User: A loop tyrosine flanked by two prolines marks this site on dUTP diphosphatase from Ectothiorhodospiraceae. I have a 65-residue minibinder for it.

Target: MQEPVTFTACRAGIQRPQRATGGSVGYDLRAAVSTVVEPGSWEAVPVGYRCTLPDGWAGLICPRSGLAVWHGLTVLNAPGVLDPDYTDELQVLLVNHGPYPVAVTENERIAQLVIVPCLTGGKTLQPARMGGFGSTGRA

Starting binder: MEEAKRLVSRWLLRNAKVLSEHPELKEEIERFFQEEFEKAERTGEFDWDEISRRADEIIERYLSR

This is the structural model for those sequences.
Amino acid sequence: MQEPVTFTACRAGIQRPQRATGGSVGYDLRAAVSTVVEPGSWEAVPVGYRCTLPDGWAGLICPRSGLAVWHGLTVLNAPGVLDPDYTDELQVLLVNHGPYPVAVTENERIAQLVIVPCLTGGKTLQPARMGGFGSTGRA
Amino acid sequence: MEEAKRLVSRWLLRNAKVLSEHPELKEEIERFFQEEFEKAERTGEFDWDEISRRADEIIERYLSR
Repeated sequence: MQEPVTFTACRAGIQRPQRATGGSVGYDLRAAVSTVVEPGSWEAVPVGYRCTLPDGWAGLICPRSGLAVWHGLTVLNAPGVLDPDYTDELQVLLVNHGPYPVAVTENERIAQLVIVPCLTGGKTLQPARMGGFGSTGRA
Repeated sequence: MEEAKRLVSRWLLRNAKVLSEHPELKEEIERFFQEEFEKAERTGEFDWDEISRRADEIIERYLSR
């Protein structure tokens, strides 16, 4: 069994991302905090782990189908692309397209991380960056 | 309906721990509030004192099993 991804805990008490069984290929990402996503709004929800990927691999932060079907909750920037040089705590940007408030509770599975081979050199001209959403393009 | 949503949001946050520990209970609670919102859209009424009491009863019955 090969595990090209390594998860390092940033917070206590959050279950480590694991592959779901039964045909799923993603690692479960769990909420590190409890919050409520109001209708028409979004929240950046930390997942309590950093992710380390080898060169030649990328991560895709994807929605869980159960959240979308029953609550209208999805990942705003799906698929959220995770490059090997991203080293900060993972965050899932949850958006609520439904008409009602939706609770996100600590340790609840809120997204899945799918690891894929990526055809690129993985090279960078700069040191690894810190930050997730748009930090590479603006101050 | 904005006030009703705020009341439900506050209730959900207050009960976040027990809901996190029992995913099936969380699903039942969310379905319950969904149904109450749908009724309020038809009737124009959202009796929070009664609705919150019934939500608390759902938790109590679940935990006493």

How do they meet?

Expert: Every structure and binding effect here comes from computational prediction rather than measurement. The binder's first helix lies along target T35, V36, E38, P101, A103 and T105. From the second helix, Q34 and F37 touch that tyrosine, target Y100, while K26 forms a salt bridge with target E108.

User: So if I introduce K5R/A16L, does binding go down?

Expert: No, predicted binding goes up. In the first helix, R5 keeps lysine's hydrogen bond to the target P99 backbone and its contact with P101. Alanine only grazes the target, whereas L16 reaches target S34, T35 and V36. Binder S9 gains target P101, though L12 loses target A103 and L13 loses target T35. Leucine's reach plausibly helps, but neither substitution is isolated. This candidate becomes the parent.

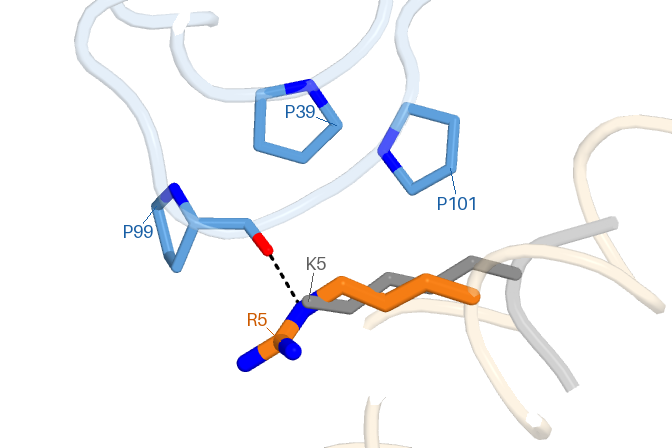
K5R beside target P99 and P101, with the old side chain gray, the new one orange and target residues blue. Only one of the repeated predictions is pictured each time, with dashes for its possible hydrogen bonds; some don't hold up in repeat predictions, and the text doesn't count them.

User: What is the net effect of L16A/E30L/F37H?

Expert: A large predicted loss, with no reliable placement on the target. The candidate shortens L16, replaces E30 near target H71, and puts a more polar ring where F37 meets target Y100 and P101. Lost nonpolar contact may be responsible. The parent stays.

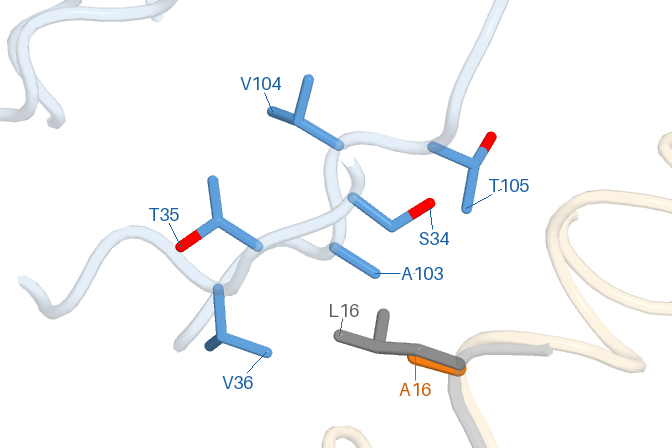
L16A overlaid on the parent's pose, near target S34, T35 and V36.

User: Does R5I/L16M compromise binding relative to the parent?

Expert: Yes, severely in the prediction, and the bound arrangement is uncertain. Isoleucine cannot supply arginine's hydrogen bond to target P99, and flexible methionine may fit target S34 through V36 less well than leucine.

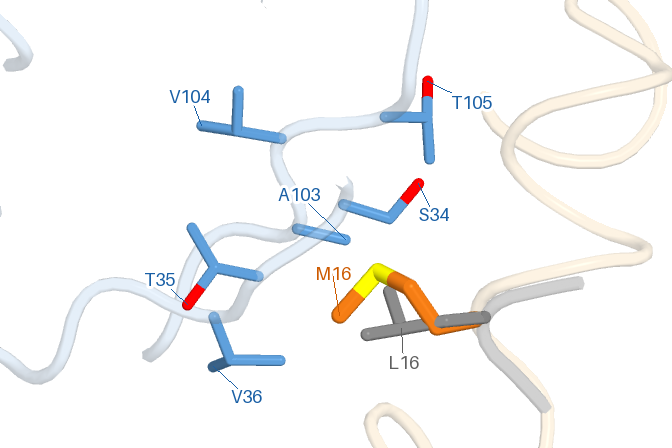
L16M overlaid on the parent's pose, near target S34, T35 and V36.

User: If I introduce L12F/K26H, does binding go down?

Expert: Yes, it is predicted to drop sharply, leaving no dependable pose. In the parent, L12 touches target P101, while K26 bonds to the target A103 backbone and pairs with E108. Histidine is shorter and mostly neutral, so probably cannot do both, and phenylalanine may crowd the proline.

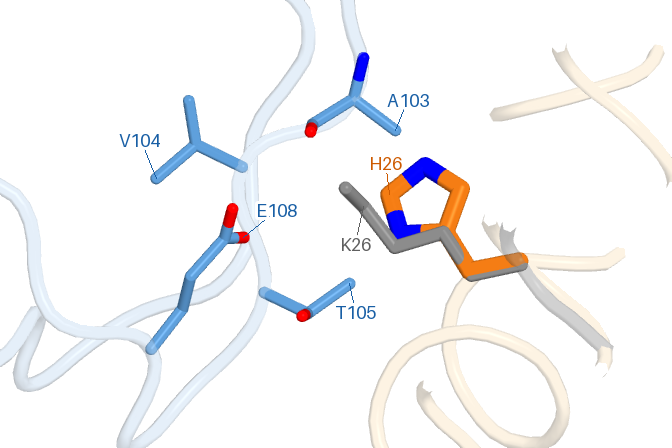
K26H overlaid on the parent's pose, near target A103, T105 and E108.

User: What is the net effect of L12M/L13P/S20D?

Expert: A large computed loss, without a trustworthy pose. These first-helix positions touch target P101, V36 and T105 respectively in the parent. Proline may disrupt the helix, and aspartate may be repelled by target E106.

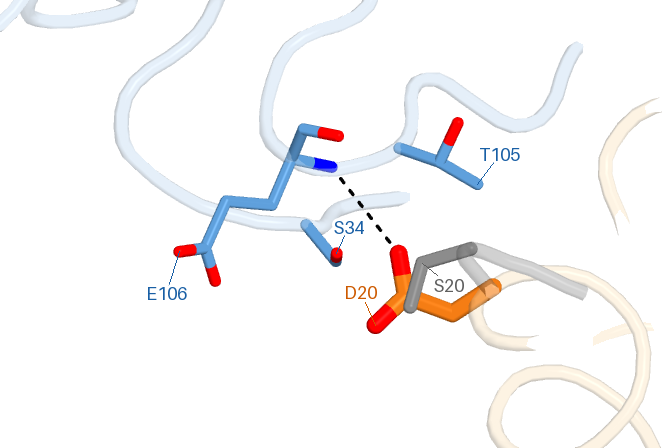
S20D with target S34, T105 and E106.

User: Does L16V/E30D/F37Y compromise binding?

Expert: Yes, predicted binding weakens. The shorter V16 keeps only target S34. D30 rests against target H71, but Y37 loses target P101 while keeping Y100, and binder Q34 loses that tyrosine. Thinner contact from both helices is a likely cause.

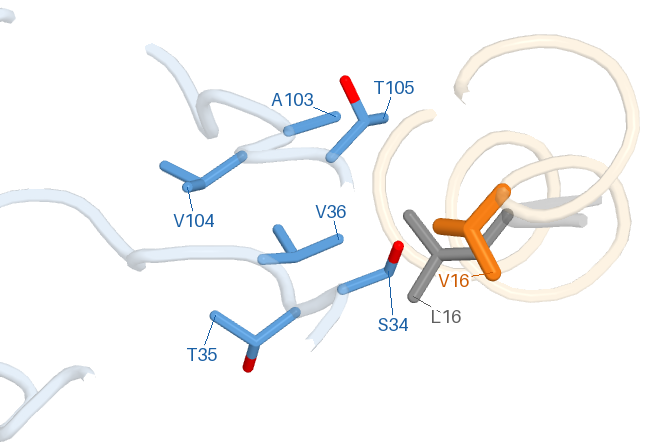
L16V with target S34, T35 and V36.

User: With R5L/S20N, does binding go down?

Expert: Yes, modelled binding falls steeply, and no convincing complex emerges. Leucine cannot replace arginine's bond to target P99, and asparagine adds bulk where serine meets target T105. Either could matter.

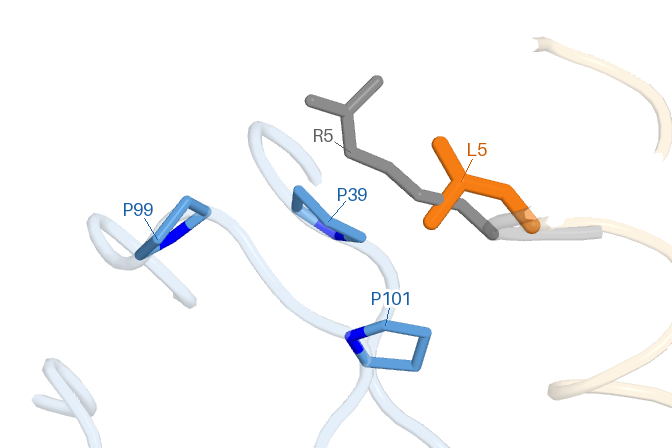
R5L overlaid on the parent's pose, near target P99 and P101.

User: What does L16A/S20N/E30S do overall?

Expert: It brings a large predicted loss, again with uncertain placement. Alanine lacks leucine's reach toward target T35 and V36, N20 alters the spot facing target T105, and S30 shortens a side chain that only skims the target. The starting binder docks with A16, so that reversal alone seems an incomplete explanation.

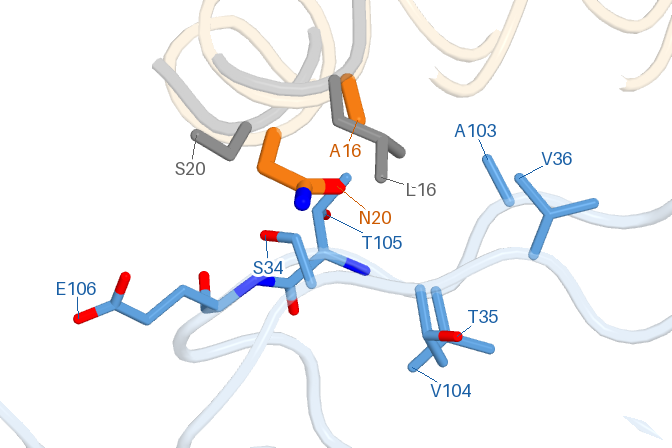
L16A/S20N overlaid on the parent's pose, near target S34, V36 and T105.

User: Does E30H/F37L/E41D compromise binding?

Expert: No, it is a large predicted improvement. All three sit in the second helix. Where glutamate makes glancing contact, H30 lies against target V102 and A103 and hydrogen-bonds to the A103 backbone. L37 keeps target Y100 but loses P101, and D41 gives up a faint contact with Y100. Binder V8 gains target P101, K26 trades side contact with target A103 for a bond to T105, and L16 loses target V36. Histidine's ability to both fit and bond is an appealing explanation, though unseparated from the other substitutions. This is the new parent.

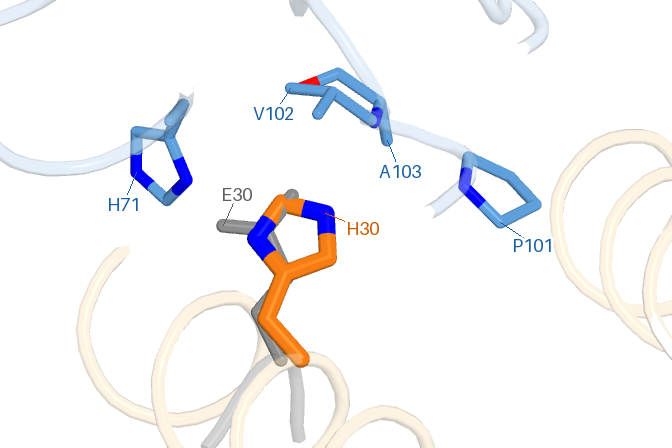
E30H with target H71, V102 and A103.

User: So if I introduce L12D/L19Y, does binding go down?

Expert: Yes, expected binding plunges, with no settled pose. Parent L12 covers target V36 and P101, nonpolar neighbors that probably suit aspartate poorly. L19 only brushes target T105, and tyrosine's effect there is unclear.

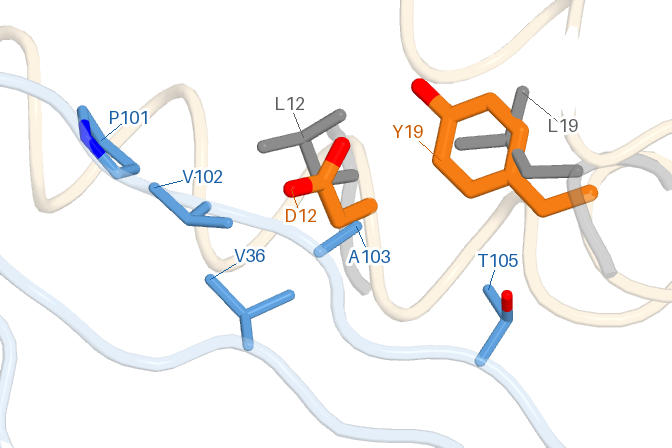
L12D/L19Y overlaid on the parent's pose, near target V36, P101 and T105.

User: What is the net effect of L19F/E27Q/E38R on the parent?

Expert: A large predicted loss. Binder F19 stays marginal near target T105, as does binder R38 near target Y100, and Q27 loses a faint contact with target H71. Binder K26 regains side contact with target A103 but loses both its bond and its contact with T105. That may contribute, though these changes hardly explain so large a drop.

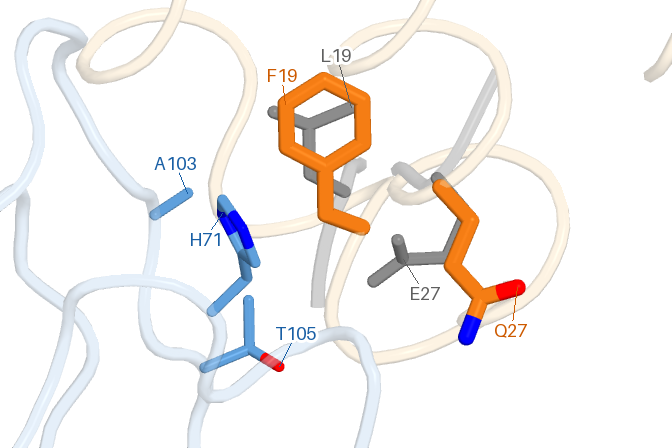
L19F/E27Q with target H71, A103 and T105.

User: Does L12F/L19Y/Q34F compromise binding?

Expert: Yes, heavily by prediction, and the binder cannot be placed reliably. Rings replace L12 against target V36 and P101, L19 near target T105, and Q34 against target Y100. Both candidates carrying F12 fare poorly, suggesting crowding without proving it.

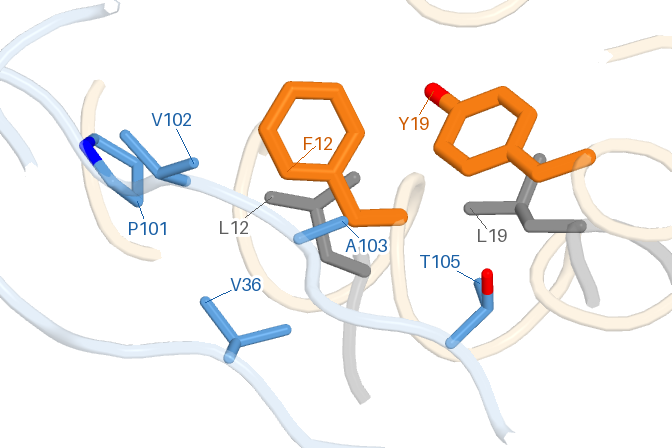
L12F/L19Y with target V36, P101 and T105.

User: If I introduce R5M/L13E, does binding go down?

Expert: Yes, it is predicted to drop. M5 touches target Y100 and P101 but lacks the bond to P99. E13 still meets target V36, yet brings negative charge close to target E38. The missing bond and the repulsion may both cost something.

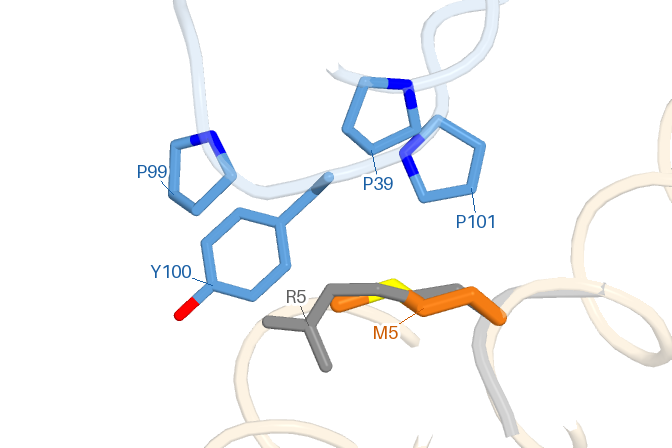
R5M with target P99, Y100 and P101.

User: What is the net effect of S9Q/S20T?

Expert: A large computed loss. Q9 keeps serine's contacts with target E38 and P101, adding V36 and a bond to E38. T20 keeps target T105, adding E106 and a bond to S34. Binder L16 and K26 regain contact with target V36 and A103, but K26 loses its bond to target T105. The contacts, mostly gains, do not explain this result.

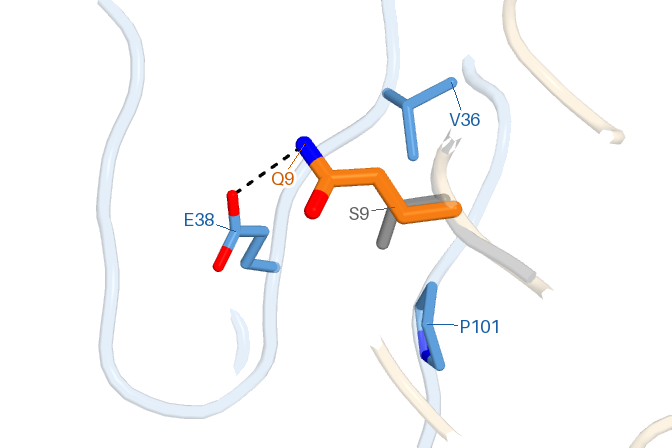
S9Q with target V36, E38 and P101.

User: Does A4P/R6K/Q34Y compromise binding?

Expert: No, it is a predicted improvement. Binder positions 4 and 6 make no lasting target contact before or after. Glutamine touches only target Y100, whereas Y34 also lies against target H71 and hydrogen-bonds to both H71 and the P101 backbone. Binder R5 gains target Y100 too. A ring tipped with a hydroxyl plausibly suits this spot, although the other substitutions could act indirectly. This candidate becomes the parent.

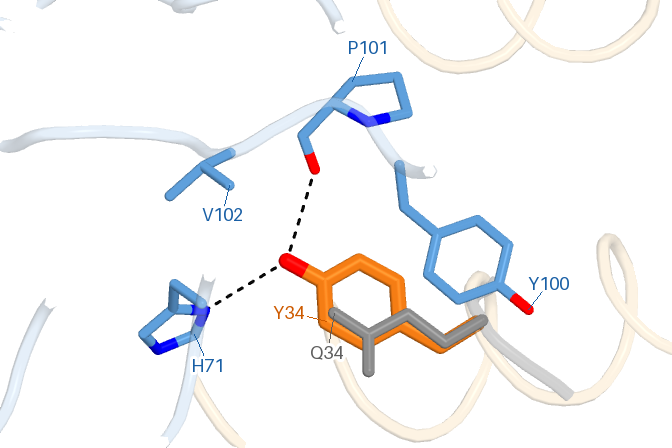
Q34Y with target H71, Y100 and P101.

User: With V8A/E27I, does binding go down?

Expert: Yes, modelled binding drops. A8 scarcely reaches target P101, which valine covers, and isoleucine loses the hydrogen bond that E27 makes to target H71 in this parent. Binder S9 also loses its contact with target P101, and Y34 its bond to that backbone. Loosening at either spot could be responsible.

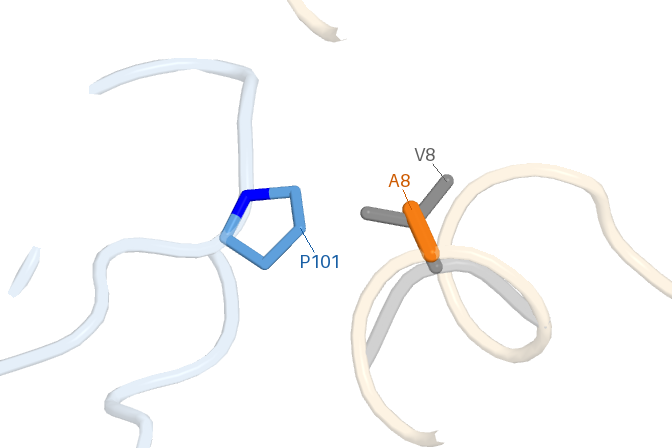
V8A with target P101.

User: Which design is best overall?

Expert: The one carrying K5R/A16L, E30H/F37L/E41D and A4P/R6K/Q34Y. It has a confidently modelled interface and is predicted to bind far better than the start.

Final binder: MEEPRKLVSRWLLRNLKVLSEHPELKEEIHRFFYEELEKADRTGEFDWDEISRRADEIIERYLSR

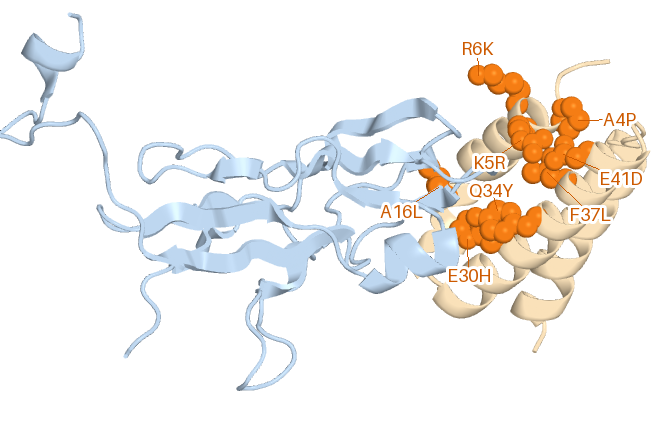
The whole final complex, with the target pale blue, the binder pale orange and side chains that differ from the start as orange spheres.

User: What does this target want from a binder?

Expert: The predictions favor medium-sized nonpolar side chains along the first helix: V8, L12, L13 and L16, covering target P101 and S34 through V36. Small serines suit binder positions 9 and 20, and R5 reaches the target P99 backbone.

On the second helix, they favor a long, positive K26 for target A103, T105 and E108, a hydrogen-bonding E27 for target H71, and L37 against target Y100. Polar rings at H30 and Y34 combine close contact with bonds to the target's backbone.

They disfavor proline at binder position 13, acids at 12 or 13, bulky rings at 12 or 19, shortening 8, 16 or 26, enlarging the serines, and nonpolar replacements for R5. Since every candidate combines substitutions, each single-position preference remains an inference.